An arginine sits beside a tryptophan on a loop of the target, a gliding motility-associated C-terminal domain-containing protein from Flectobacillus. The binder is an antibody Fv, and residues are numbered sequentially along each chain. All structures and outcomes here are computed, and none has been tested experimentally.

Target sequence: MNTFTPNEDGINDFWDLSDITTSFPNASVKLFNRWGNEVFNTNDYASNPFKGIIDDKEVKSSTYYYVIEIRKDWPTLTGYLTVIK

Starting design: VH: EVQLVESGGGVVQPGRSLRLSCAASGFTFSKYVMHWVRQAPGKGLEWVAVILSDGNTKYYADSVKGRFTISRDNSKSTLYLQMNNLRAEDTAVYYCARDLGEQKRPIGPLPGDFAYWGQGTLVTVSS VL: QSVLTQPPSVSAAPGQKVTISCSGSSSNIGRTEVSWYQQLPGTAPKLLIYDDDERPSGIPDRFSGSKSGTSATLGITGLQTGDEADYYCGTYDFSAEALVFGGGTKLTVL

A model of the two together, with the target as the first chain:
Amino acid sequence: MNTFTPNEDGINDFWDLSDITTSFPNASVKLFNRWGNEVFNTNDYASNPFKGIIDDKEVKSSTYYYVIEIRKDWPTLTGYLTVIK
Amino acid sequence: EVQLVESGGGVVQPGRSLRLSCAASGFTFSKYVMHWVRQAPGKGLEWVAVILSDGNTKYYADSVKGRFTISRDNSKSTLYLQMNNLRAEDTAVYYCARDLGEQKRPIGPLPGDFAYWGQGTLVTVSS
Amino acid sequence: QSVLTQPPSVSAAPGQKVTISCSGSSSNIGRTEVSWYQQLPGTAPKLLIYDDDERPSGIPDRFSGSKSGTSATLGITGLQTGDEADYYCGTYDFSAEALVFGGGTKLTVL
């Protein structure tokens, strides 16, 4: 599911990538806003999941473009991630 | 001061072609997403096309897809709209519009905050 | 038929407040930012509100925007006769893969 609800109710409060990070803990995960600005970046997603916070502020409902590189020689995974508040 | 000046509008018969131009000044043209937006007489606004800052990534409204081509020449700070196989329903004032913010990379969801507009150029498609 | 639904017209007296609604869906307003435009008679549109509730430089604070769920609202307080115009909401629609506008709302100040 490429949608989550970071409202601290214990349900979908972060973007869950455990299907990737369990096997590939050093996958590169980046998010870009609609202007193409990189707003999130980590190589350790399990420790630093995206919780809908950018520059120490909770985001409003919006959609981001994700880029995930699991391994350098593999195709990049891309798509949209929607935050619902 | 940001300025956008459209030209190339006129009266044409159905099935013919026109090419619109938009001369831009007062900003770094190559950094911004550019759009065409049209407004039929007495009607609302309709988005037509967008071209991202790389000049290669383009999207079109379904109503014009396959007939219109958006392009840009960043060295001349000019946006273009090639309109082929024109129909009566293409009659409108065509506006050139610049998006609000600089696009850092040609990726992400489509931006669509039309911050600056030209005066528009009228295209009339009539028998 | 616009993807975004606005009332065709609203009216109020000078000095009063008016709101203009923009109803969308989970494929547009529910997922991404809304902008609002003012079009004075015989002129090009002008950006009033972006990012749901932000004003560009030069737009007075009597113009405000808000969003709840799949609907957005433009608020105008202290109405002036110069506010008579058409007002449009706009956003991206993920189902159509297109930028879309509401059908527009004519504001009359009487």

That arginine, target R34, forms salt bridges with heavy-chain D113 and light-chain E33 and D51. The heavy chain's CDR-H3 lies against target W35, F32 and Y65, while the light chain meets target K60, T63, Y80 and T82. Each mutant is built on and compared with the baseline, the best design so far.

## Mutant 1: two light-chain acids

Light-chain E33Q+D53E is strongly disfavored by the calculation. In the baseline, E33 pairs with target R34 and hydrogen-bonds to target S62, while D53 pairs with target K60. The mutant has no reliable pose. Glutamine cannot form a salt bridge, a plausible cost, although the longer acid at 53 may contribute.

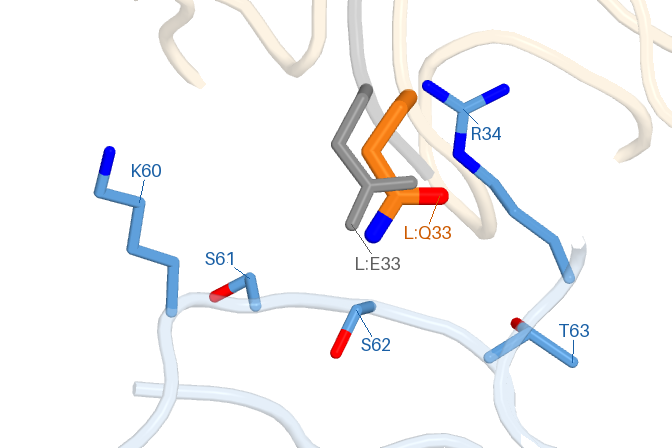
Light-chain E33Q near target R34, K60 and S62, with the old side chain gray, the new one orange and target residues blue. Only one of the repeated predictions is pictured each time, with dashes for its possible hydrogen bonds; the discussion ignores those that don't recur across predictions.

## Mutant 2: CDR-L2 and CDR-L3

The calculation disfavors light-chain D51E+D52N+F94Y and cannot place it with confidence. D51 normally bridges to target R34, D52 grazes target K60, and F94 rests on target T63 and Y80. A longer acid, a lost charge or an added hydroxyl could each upset the fit.

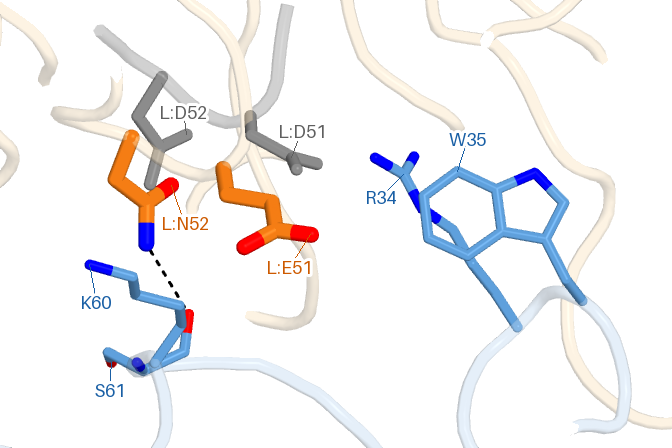
Light-chain D51E+D52N with target R34, W35, K60 and S61.

## Mutant 3: light-chain 53 and 94

Light-chain D53Y+F94I is disfavored, with no dependable pose. Tyrosine removes the charge that pairs with target K60, and branched isoleucine replaces the flat ring against target T63 and Y80. Either loss might matter.

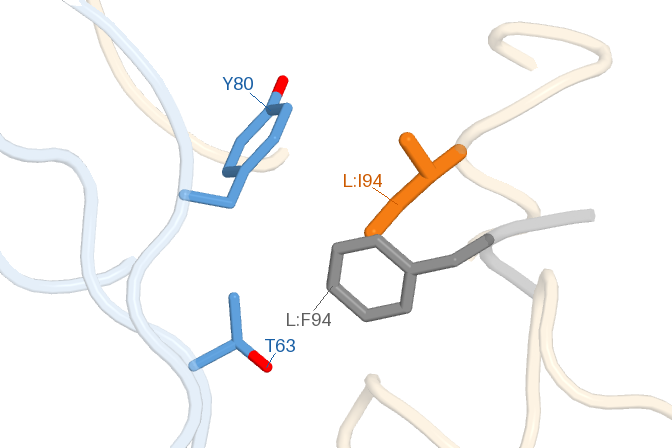
Light-chain F94I with target T63 and Y80.

## Mutant 4: a lysine and a glycine

Heavy-chain K104V with light-chain G30E is favored by the calculation and becomes the baseline. G30 only brushes target S61, whereas E30 packs against target I84. V104 has no consistent contact, giving up the lysine's backbone hydrogen bond to target W35 and packing on target N37. Heavy-chain P109 also loses its packing on target Y80. The contacts explain little, though a more negative binder may suit a site bearing R34 and K60.

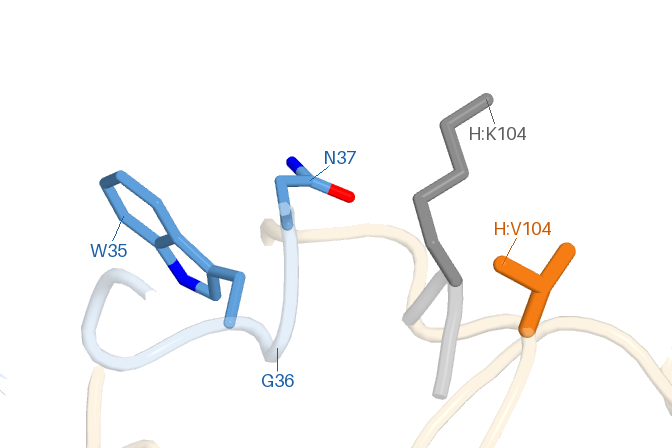
Heavy-chain K104V with target W35, G36 and N37.

## Mutant 5: three loops

The calculation heavily disfavors heavy-chain Q103L with light-chain D52T+F94L, and the pose is uncertain. Q103 hardly touches target W35, but in this baseline D52 forms a salt bridge with target K60. Losing that charge or the F94 ring seems the likelier cause.

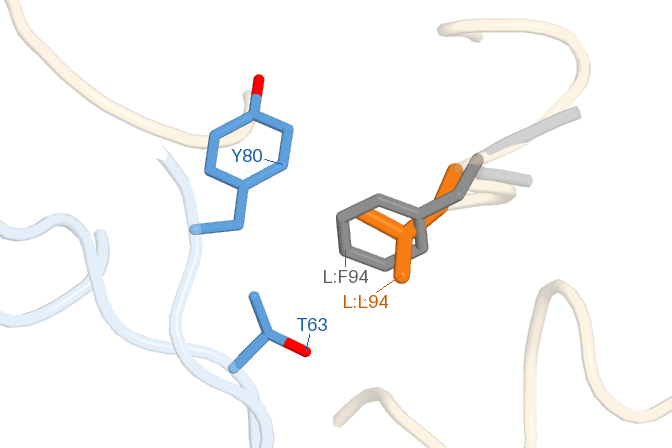
Light-chain F94L with target T63 and Y80.

## Mutant 6: light-chain 31 and 94

Light-chain R31L+F94S is strongly disfavored and yields no trustworthy pose. R31 hydrogen-bonds to target T63 and T82, and leucine has no polar side chain to offer these threonines. Serine, meanwhile, is probably too small to cover target T63 and Y80 as F94 does.

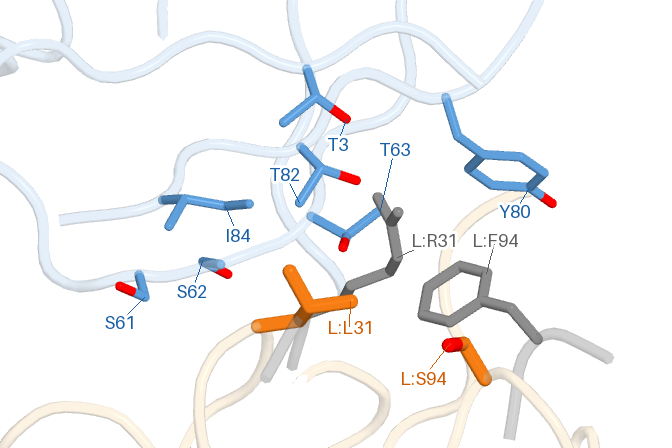
Light-chain R31L+F94S with target T63, Y80 and T82.

## Mutant 7: a serine and an amide

Heavy-chain G112S with light-chain D52N is disfavored. Position 112 loses its faint contact with target R34, and N52 merely skims target K60 and S61 where aspartate made a salt bridge. Light-chain E54 picks up K60, and heavy-chain D99 gains a hydrogen bond to target W35. However, light-chain R31 and E33 lose hydrogen bonds to target T63 and S62, respectively, suggesting that the light chain sits less well.

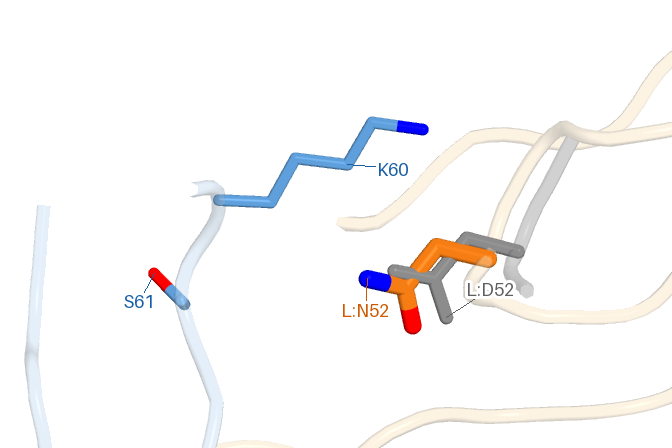
Light-chain D52N with target K60 and S61.

## Mutant 8: heavy-chain 103 and light-chain 31

The calculation sharply disfavors heavy-chain Q103F with light-chain R31T, leaving the pose unresolved. Threonine is polar but may lack the arginine's reach to target T82. A bulky ring replacing Q103, at the edge of target W35, could also be responsible.

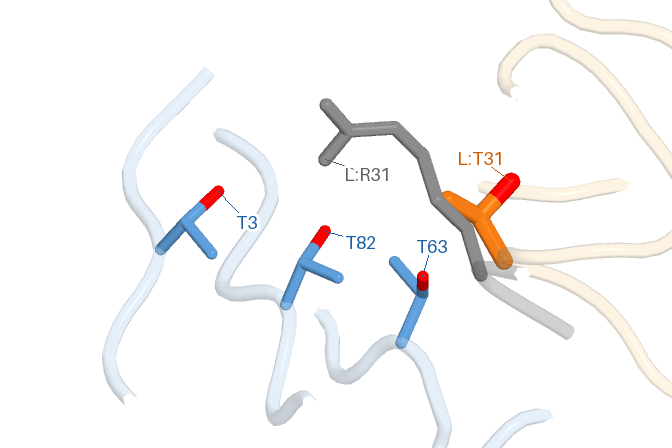
Light-chain R31T with target T3, T63 and T82.

## Mutant 9: two smaller residues

The calculation is about neutral on heavy-chain P111G with light-chain E30A, so the baseline stays. G111 trades proline's packing on target W35 for a backbone hydrogen bond to target R34, while A30 keeps only a light touch on target I84. Gains and losses may cancel.

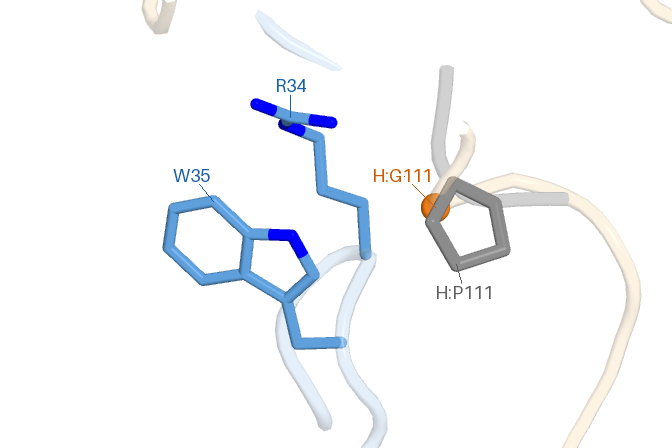
Heavy-chain P111G with target R34 and W35.

## Mutant 10: a proline and an aspartate

Heavy-chain P109Y with light-chain D51A is strongly disfavored, and no convincing pose emerges. Alanine removes a salt bridge to target R34. P109 only grazes target Y65 and Y80, but its rigid ring may shape CDR-H3.

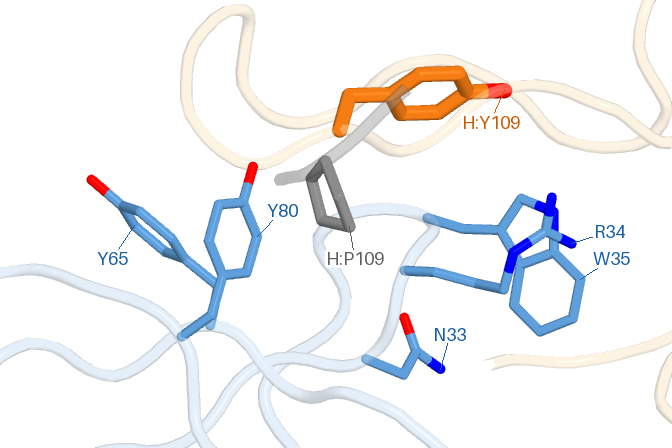
Heavy-chain P109Y with target R34, Y65 and Y80.

## Mutant 11: heavy-chain 109 and light-chain 94

The calculation heavily disfavors heavy-chain P109W with light-chain F94S, again without a reliable pose. Tryptophan may crowd the space near target Y65 and Y80, while serine removes the ring covering target T63 and Y80. Their effects cannot be separated.

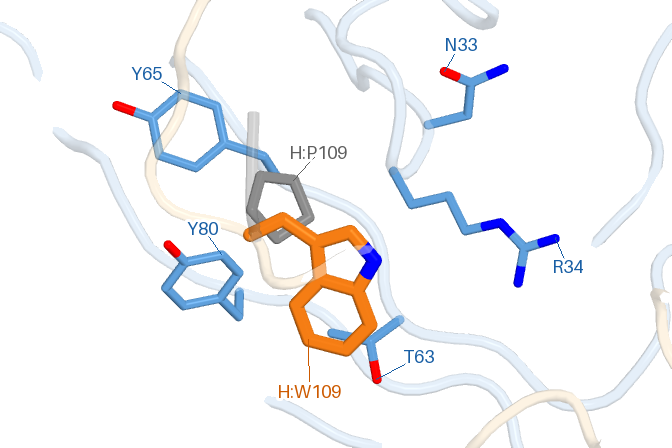
Heavy-chain P109W with target T63, Y65 and Y80.

## Mutant 12: along CDR-H3

Heavy-chain R105E+I107L+P111A is favored and becomes the baseline. R105 has no stable contact in the previous baseline, whereas E105 packs on target F32 and G36 and hydrogen-bonds to G36 backbone to backbone. Position 107 keeps target F32 and exchanges G36 for target Y65, an aromatic surface suited to leucine. A111 gives up close packing on target W35. Together, the edits appear to seat the loop better.

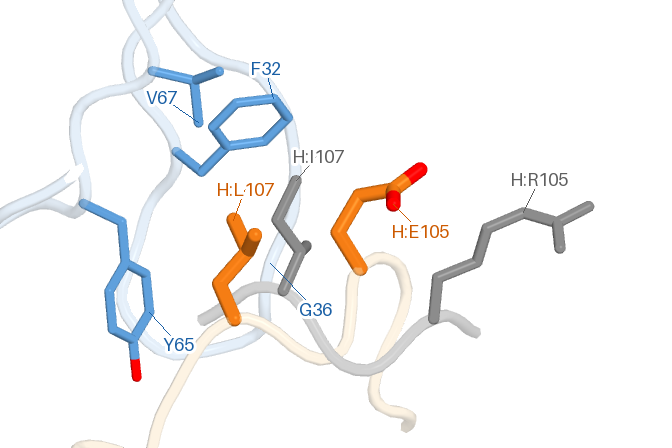
Heavy-chain I107L+R105E with target F32, G36 and Y65.

## Mutant 13: heavy-chain 105 and 111

Heavy-chain E105K+A111P is strongly disfavored by the calculation. K105 still packs on target G36 but loses the hydrogen bond and target F32, and P111 only brushes target R34 and W35. Backbone bonds present in this baseline also vanish, from heavy-chain V104 to target W35 and heavy-chain G108 to target Y65. Restoring a positive charge and a proline probably unsettles the loop.

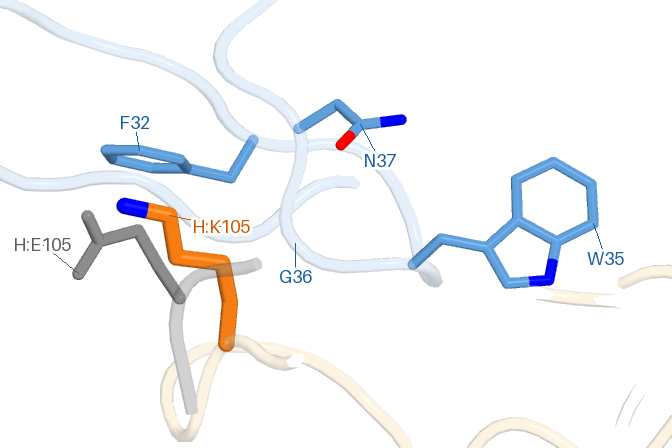
Heavy-chain E105K with target F32, W35 and G36.

## Mutant 14: heavy-chain 102 and 110

The calculation sharply disfavors heavy-chain E102M+L110Q. Position 102 scarcely meets target W35 in either form. L110, however, nestles among target R34, T63, Y65 and Y80 and makes a backbone hydrogen bond to Y65, whereas Q110 only skims R34. The V104 and G108 backbone bonds disappear too. A polar amide likely suits this largely aromatic pocket poorly.

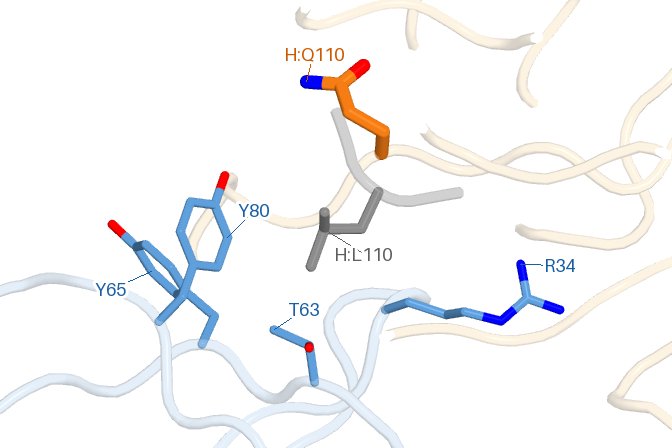
Heavy-chain L110Q with target R34, T63, Y65 and Y80.

## Mutant 15: two lysines

Heavy-chain G101K+A111K is strongly disfavored. Both lysines pack on target W35, which the smaller residues hardly touch, and K111 hydrogen-bonds to the backbone of target R34. Only light-chain E33's packing on target K60 is lost. Contacts do not account for the result, but two positive charges near R34 might.

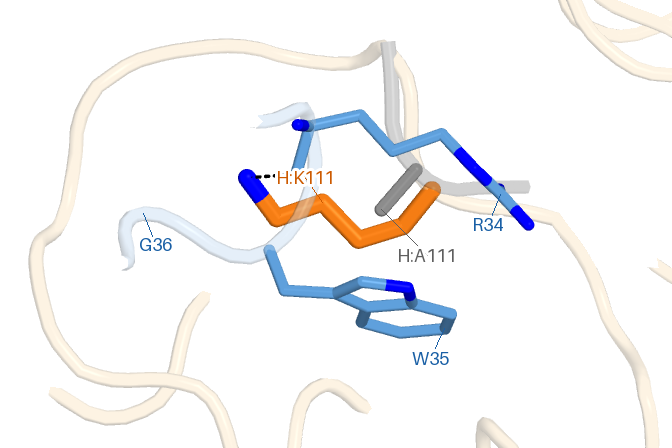
Heavy-chain A111K with target R34, W35 and G36.

## Mutant 16: heavy-chain 101 and light-chain 32

The calculation favors heavy-chain G101Y with light-chain T32L, and both are kept. Y101 packs on target W35, which glycine only grazes, and L32 packs on target T63, where threonine had no lasting contact. Since lysine at 101 also reaches W35, adding surface without charge may be what helps.

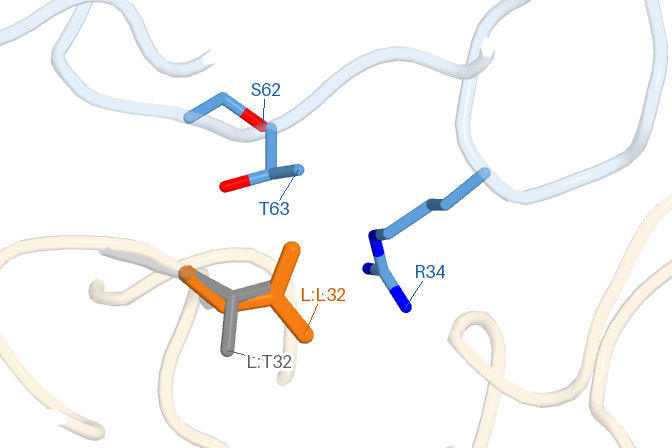
Light-chain T32L with target R34, S62 and T63.

## What the target wants

The best design is mutant 16, far ahead of the start and with a confidently predicted interface. It carries heavy-chain G101Y+K104V+R105E+I107L+P111A and light-chain G30E+T32L.

Final design: VH: EVQLVESGGGVVQPGRSLRLSCAASGFTFSKYVMHWVRQAPGKGLEWVAVILSDGNTKYYADSVKGRFTISRDNSKSTLYLQMNNLRAEDTAVYYCARDLYEQVEPLGPLAGDFAYWGQGTLVTVSS VL: QSVLTQPPSVSAAPGQKVTISCSGSSSNIERLEVSWYQQLPGTAPKLLIYDDDERPSGIPDRFSGSKSGTSATLGITGLQTGDEADYYCGTYDFSAEALVFGGGTKLTVL

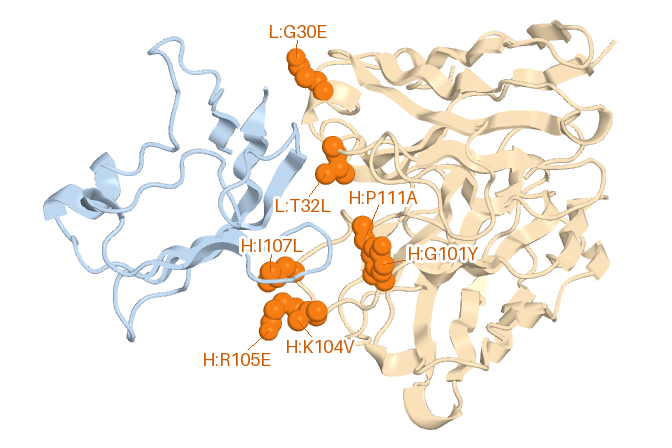
The final complex, with the target pale blue, the binder pale orange and side chains changed from the start as orange spheres.

Because edits always come in groups, preferences at single positions are inferences. The predictions favor acids around the target's positive charges: heavy-chain D113 and light-chain E33 and D51 at R34, and light-chain D52 at K60.

They also favor uncharged packing on the target's aromatics and T63. Heavy-chain Y101 meets W35, L107 meets F32 and Y65, and L110 fills the pocket by Y65 and Y80, while light-chain L32 and F94 cover T63. Light-chain R31 supplies a long polar side chain for target T3 and T82. With a small residue at 111, CDR-H3 makes backbone hydrogen bonds from V104, E105, G108 and A111 to target W35, G36, Y65 and R34, respectively.

The predictions argue against adding lysines to CDR-H3, neutralizing the acids facing target R34 and K60, placing large rings at heavy-chain 109 or a polar residue at 110, and replacing light-chain R31 or F94.